How can a binder cover a greasy patch of protein surface while accommodating the charges around it? The target here, a carrier domain-containing protein from unclassified Deltaproteobacteria, poses that problem with a site of phenylalanines and aliphatic side chains bordered by acidic residues.

Target sequence: MPMQQVIQILGDYIKEQYNANLNKQENIFESGIIDSLGFVNLIGFISETFGIEFEPDDLIEDNFYSLERMAQFIGQKKE

The starting design is an 89-residue minibinder that meets the site with helices 1 and 3: MTPKQKQYKKLMKILREAIKKRIKILEDEVKNGKGDVKKKKRQIKKLKKILKKLEKAIEKVKKNGGNVDDDNIDDLTDALGAYLDVWAQ

Backbone model:
């Protein structure tokens, strides 16, 4: 799955759940759009939608910084 | 167990280990005088407090046959929130 398609899916999820349009490079956490429960649900969405099995080392800022970073992480996890 | 309960239970365990690793890293950095030691000590104290709550929540889930209730979800979200705050600092 192309990274741009993953970015689109993630962005659509955020828009649908939080009525927000994030730039693909925008810091998700500093934006204030997603709280802790929202992040729990986001992890669940990623796991179910892309078939990702999260590990402790995956829970780092660089992987979740932005839609683009999450898409990069998802692509690496699936290879 | 529902797919959602499996997901929450798994994330609690993953987060527990992530917090443990972060505490160890911060403790080593404090010992070596690396960076803002005073800030790192505050982060360690916060992470240790939330780790204790998360570990109790995991034990409660085990005693409840693996079922995650609303209180466990609250504990998970609190732990994740505290962990994310350390990212921002």
């Amino acid at each position: 799955m192309p990274m741009q398609q993953v970015i689109q899916i993630l962005g659509d999820y955020i828009k649908e759940q939080y009525n927000a349009n994030l730039n693909k490079q925008e810091n998700i956490f500093e934006s204030g759009i997603i709280d802790s429960l929202g992040f729990v649900n986001l992890i669940g969405f990623i796991s179910e939608t892309f078939g990702i099995e999260f590990e402790p080392d995956d829970l780092i800022e660089d992987n979740f910084y932005s839609l683009e970073r999450m898409a990069q992480f998802i692509g690496q996890k699936k290879e | 167990m529902t797919p959602k309960q499996k997901q929450y239970k798994k994330l609690m365990k993953i987060l527990r280990e992530a917090i443990k690793k972060r505490i160890k890293i911060l403790e080593d950095e404090v010992k070596n005088g690396k960076g803002d030691v005073k800030k790192k000590k505050r982060q360690i104290k916060k992470l240790k407090k939330i780790l204790k709550k998360l570990e109790k929540a995991i034990e409660k889930v085990k005693k409840n046959g693996g079922n995650v209730d609303d209180d466990n979800i609250d504990d998970l979200t609190d732990a994740l929130g505290a962990y994310l705050d350390v990212w921002a600092q």

All structures and binding outcomes here are computational estimates, and none has been measured. Mutations are always in the binder, and each mutant is compared with the parent, the best design so far.

Which binds more strongly, Tyr8Phe/Leu11Thr/Ile14Gln or the parent?

Result: The parent, by a wide predicted margin. In the parent, these helix 1 residues cover target Val40, Ile43, Phe54 through Pro56, and Leu59. The mutant has no reliable pose, perhaps because two polar side chains now interrupt that nonpolar stripe.

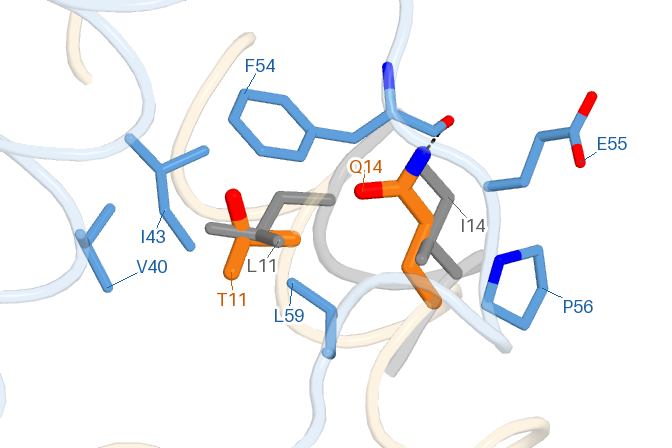
Ile14Gln and Leu11Thr near target Val40, Ile43, Phe54 and Leu59, with old side chains gray, new ones orange and target residues blue. Here and below, any dashes link polar atoms that lie close in one sampled model; the text goes by what most predictions agree on, which may be fewer bonds.

What is the binding outcome of Ile14Val/Leu15Phe/Glu17Asp?

Result: A predicted reduction. Val14 and Asp17 keep their predecessors' contacts, and Phe15 leans more fully on target Leu59. However, binder Leu11 loses target Val40 and binder Tyr83 loses target Leu59, suggesting that the new shapes disturb neighboring packing.

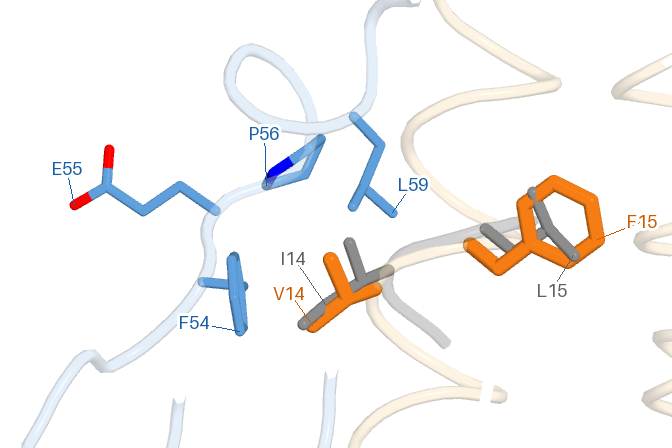
Ile14Val and Leu15Phe beside target Phe54, Pro56 and Leu59.

Is binding lower or higher after Gln7Asn/Ile14Thr/Ala18Leu?

Result: Much lower, by prediction, with no trustworthy pose. In the parent, Gln7 hydrogen-bonds to the backbone of target Gly44, and Ala18 sits against target Leu59. Asparagine may fall short and leucine may crowd, while threonine makes position 14 more polar.

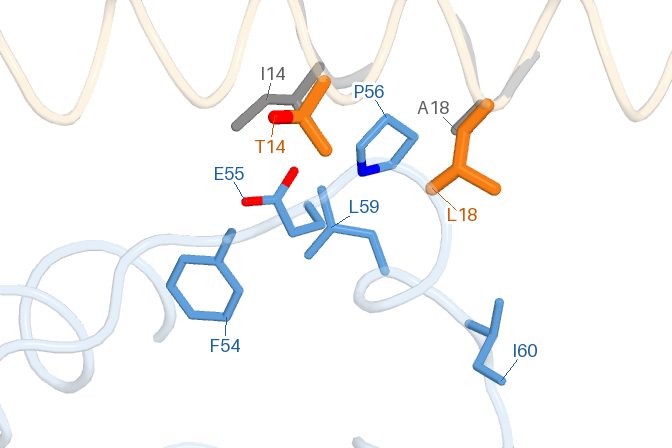
Ile14Thr and Ala18Leu near target Pro56, Leu59 and Ile60.

What verdict would you give Gly81Ser/Trp87Tyr?

Result: Strongly unfavorable for predicted binding. On helix 3, Gly81 only grazes target Ser36, but Trp87 spans target Phe29, Phe39, Ile60, Glu61 and Phe64. The mutant finds no dependable placement, possibly because the smaller ring covers that aromatic cluster poorly.

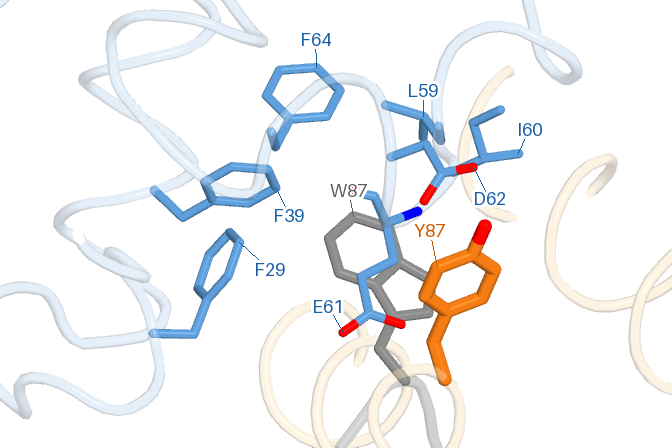
Trp87Tyr, overlaid on the parent's pose, near target Phe29, Phe39 and Phe64.

Does Ile14Thr/Ala88Asn hold the target more firmly than the parent does?

Result: No, about as firmly in the model, so the parent stays. Thr14 gives up target Phe54 but keeps Glu55, Pro56 and Leu59. Binder Asn88 newly brushes target Glu61, and binder Lys21 gains target Pro56. Threonine, branched like isoleucine, seems tolerable here, so its earlier partners probably contributed to that mutant's loss.

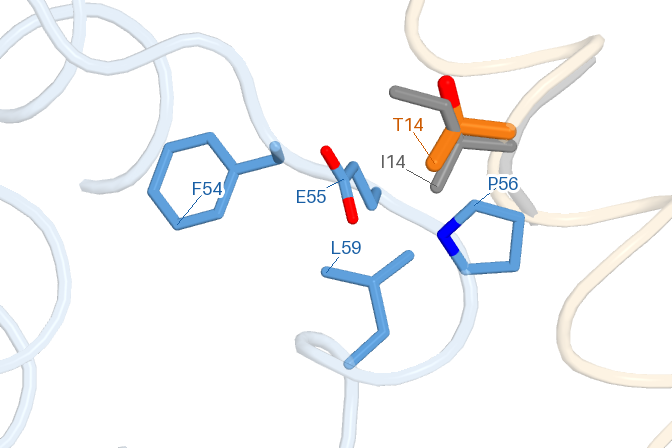
Ile14Thr beside target Phe54, Glu55, Pro56 and Leu59.

Should you prioritize Gly81Ala/Trp87Asn?

Result: No, predicted binding falls steeply and the pose becomes uncertain. A small polar amide is probably a poor replacement for tryptophan against the target's phenylalanines. Gly81 changes again too, so crowding near target Ser36 remains possible.

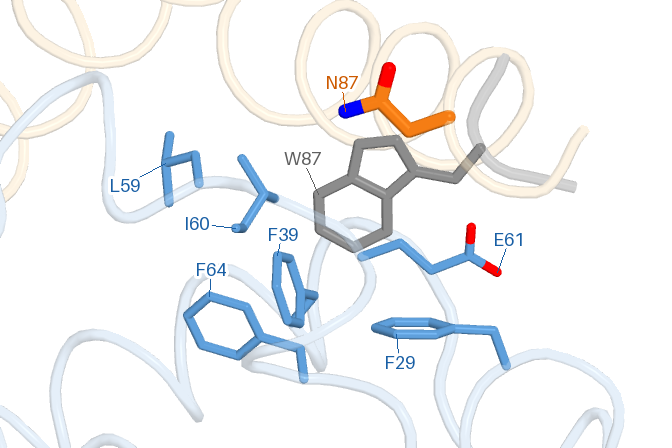
Trp87Asn, overlaid on the parent's pose, near target Phe29, Phe39 and Phe64.

How does Leu11Met/Ile14Tyr rank against the parent?

Result: The parent is expected to bind far more strongly. Leu11 rests on target Val40 and Ile43, and Ile14 on the stretch around target Pro56. No credible complex emerges with the longer replacements, which hints that shape matters as well as hydrophobicity.

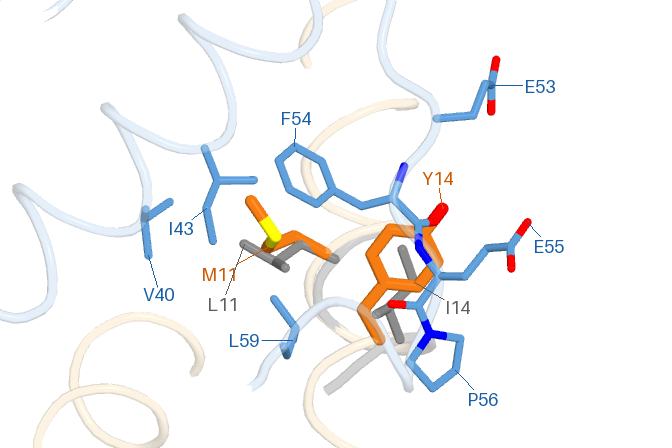
Leu11Met and Ile14Tyr, overlaid on the parent's pose, near target Val40, Ile43 and Pro56.

What does Lys10Tyr/Leu15Lys do to binding?

Result: A large predicted reduction, with no settled pose. Tyrosine cannot reproduce Lys10's salt bridge to target Glu53, and lysine puts a charge where Leu15 skimmed the nonpolar target Leu59. Either could be responsible.

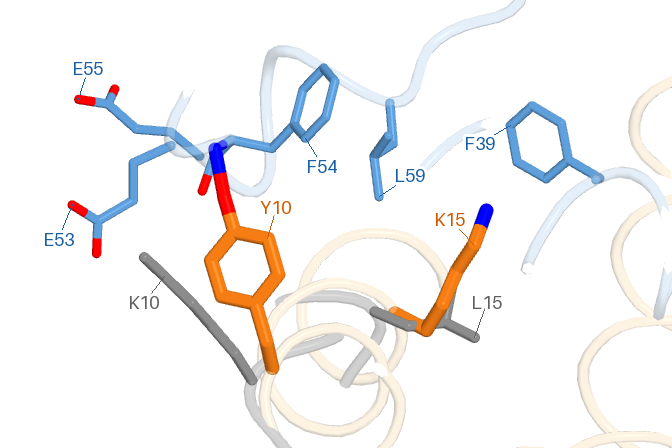
Lys10Tyr and Leu15Lys near target Glu53 and Leu59.

Does binding go down or up with Leu11Tyr/Glu17Lys/Thr77Arg?

Result: Sharply down in the prediction, and the docking is unreliable. The parent's Glu17 lies on target Pro56, and its Thr77 on target Ser36 and Leu37. Arginine at 77 and tyrosine at 11 may both be too bulky for close packing.

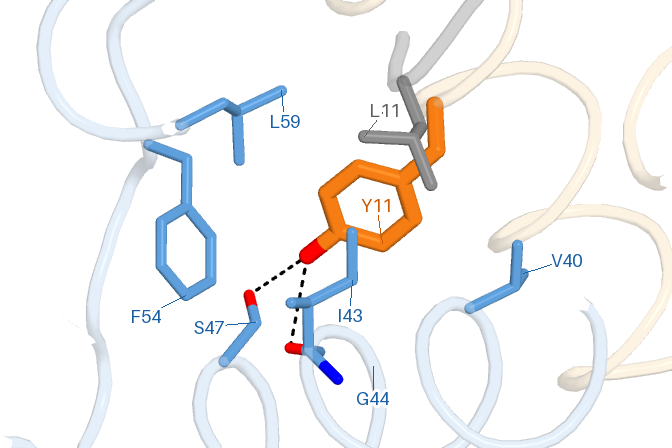
Leu11Tyr near target Val40, Ile43 and Phe54.

How would you judge Leu11Val/Thr77Asn?

Result: Very unfavorable, as computed, again without a convincing pose. Valine may not reach target Val40 and Ile43 as leucine does, and asparagine brings a polar amide toward target Leu37.

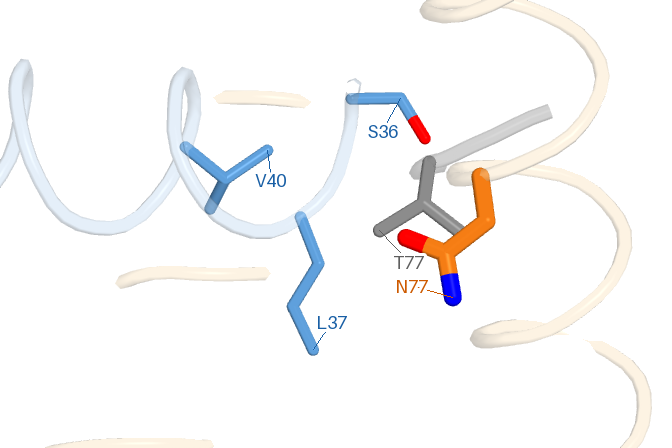
Thr77Asn beside target Ser36, Leu37 and Val40.

Is the target bound more firmly with Ile14Phe/Leu15Val/Trp87Leu?

Result: No, far less firmly in the model, which cannot place this mutant with confidence. Phenylalanine may crowd target Pro56 and valine retreat from target Leu59, while nothing replaces tryptophan's ring at the aromatic cluster.

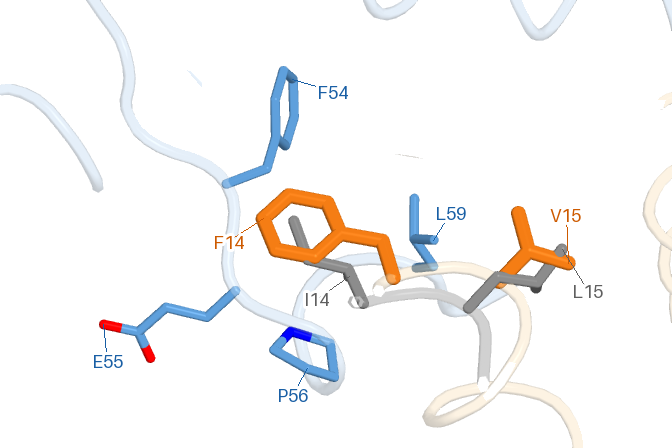
Ile14Phe and Leu15Val near target Phe54, Pro56 and Leu59.

Does Ile73Leu/Leu84Phe/Trp87Leu deserve priority?

Result: Yes, predicted binding rises, and this becomes the parent. Leu87 keeps only target Ile60, but Phe84 reaches target Phe29, Phe39 and Phe64, where Leu84 met just Phe39. Binder Leu73 gains target Leu37, and binder Leu15 settles onto target Leu59. The likely lesson is that tryptophan can go when another ring takes over its job, although no mutation is tested alone.

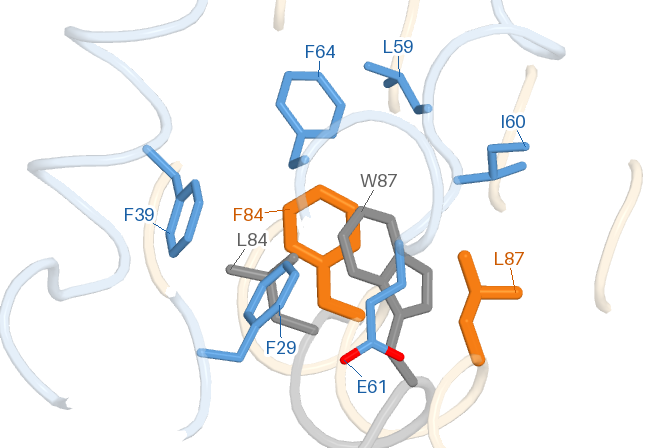
Leu84Phe and Trp87Leu near target Phe29, Phe39, Ile60 and Phe64.

Which is the stronger binder, Lys4Ser/Thr77Ala or this parent?

Result: The mutant appears stronger in the prediction and is carried forward. Ala77 keeps threonine's contacts with target Ser36 and Leu37, perhaps fitting more snugly. Loop position 4 trades a faint touch on target Asn41 for one on Glu48. Binder Pro3 now rests on target Asn41 and Gly44, while binder Gln7 lets go of Gly44. Either mutation could supply the gain.

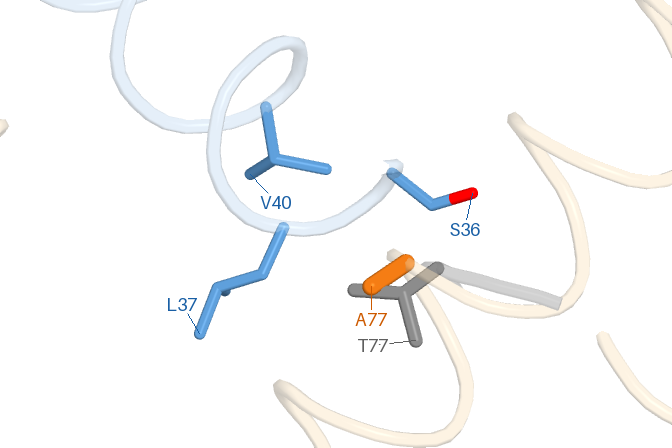
Thr77Ala beside target Ser36, Leu37 and Val40.

What outcome follows Lys10Arg/Leu76Ile/Leu87Ile?

Result: A large drop in predicted binding. Arg10 keeps the salt bridge to target Glu53 and adds a hydrogen bond to the backbone of target Phe54, and Ile87 still meets target Ile60. But Ile76 nearly loses target Val40, and binder Tyr8 loses a hydrogen bond to target Asn41. These losses may matter, though the contacts do not fully explain so large a fall.

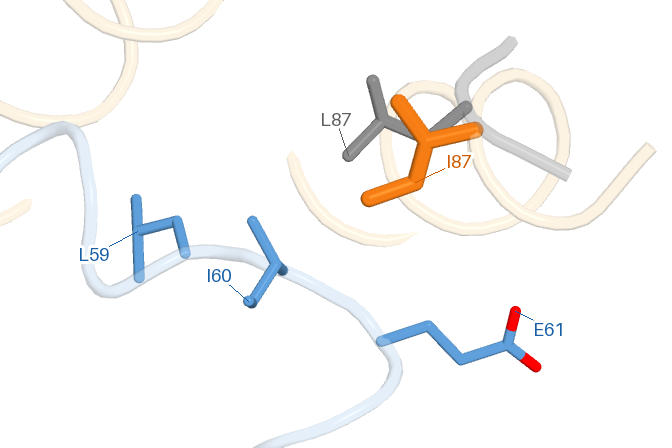
Leu87Ile near target Leu59, Ile60 and Glu61.

Is binding weaker or stronger after Lys9Arg/Asp28Lys?

Result: Neither; the prediction is essentially the same, and the parent is kept. These helix 1 positions have no lasting contact with the target before or after, which probably explains why even a charge reversal passes unnoticed.

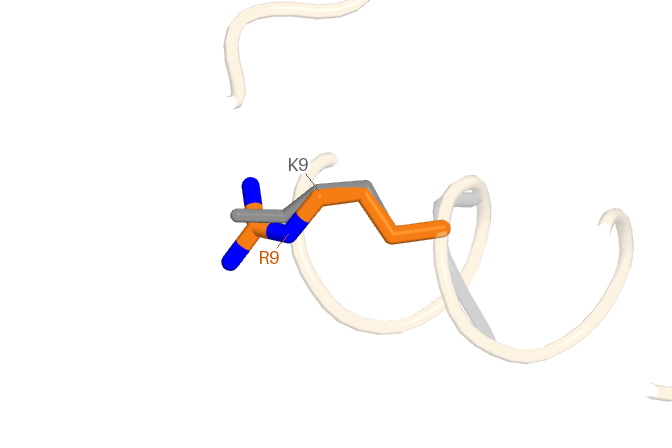
Lys9Arg, with no target residue close enough to be drawn.

What is your verdict on Ser4Val/Leu80Glu?

Result: Heavily unfavorable for modelled binding. Glu80 lies against target Phe39 and Val40 just as leucine did, but burying a carboxylate there is probably costly. Val4 loses serine's light contact with target Glu48, and binder Pro3 leaves target Asn41 and Gly44.

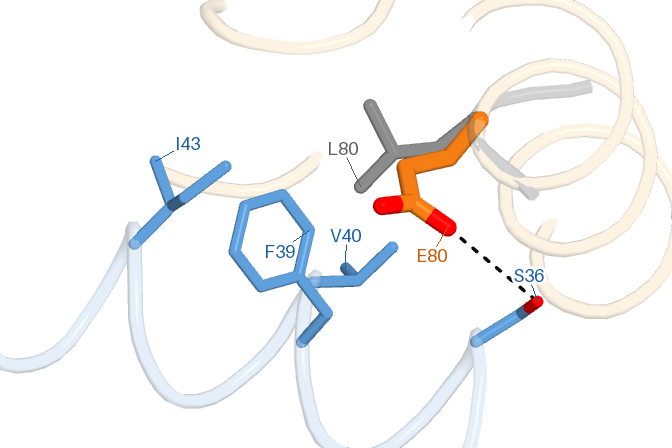
Leu80Glu beside target Phe39, Val40 and Ile43.

The best design overall carries Lys4Ser/Ile73Leu/Thr77Ala/Leu84Phe/Trp87Leu. It has a confidently modelled interface and is predicted to bind far better than the start.

Final sequence: MTPSQKQYKKLMKILREAIKKRIKILEDEVKNGKGDVKKKKRQIKKLKKILKKLEKAIEKVKKNGGNVDDDNLDDLADALGAYFDVLAQ

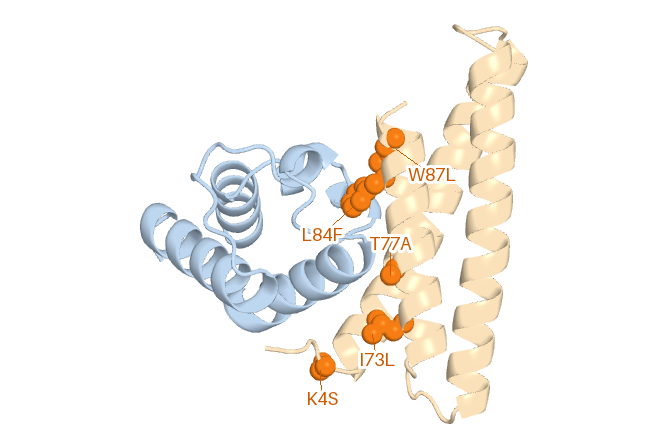
The final complex, with the target pale blue, the binder pale orange and side chains that differ from the start as orange spheres.

So what does this target want? The predictions favor a continuous nonpolar face. On helix 3, that means an aromatic ring against target Phe29 and Phe64, best supplied here by Phe84, with Leu87 on target Ile60. Binder Leu73, Leu76 and Leu80 cover target Leu37, Val40 and Phe39, and a small Ala77 fits beside target Ser36. On helix 1, Leu11, Ile14, Leu15 and Ala18 surround target Leu59, with Leu11 also reaching target Val40 and Ile43.

The favored design keeps its polar contacts around that core. Binder Lys10 and Lys21 pair with target Glu53 and Asp57, while binder Gln7, Tyr8 and Tyr83 hydrogen-bond to target Ser47, Asn41 and the Leu59 backbone, respectively.

The predictions argue against charges in the nonpolar face, replacing Leu11, large rings at position 14, bigger side chains at 77, and removing Trp87's ring without supplying another. Because the mutations came in groups, each of these remains an inference.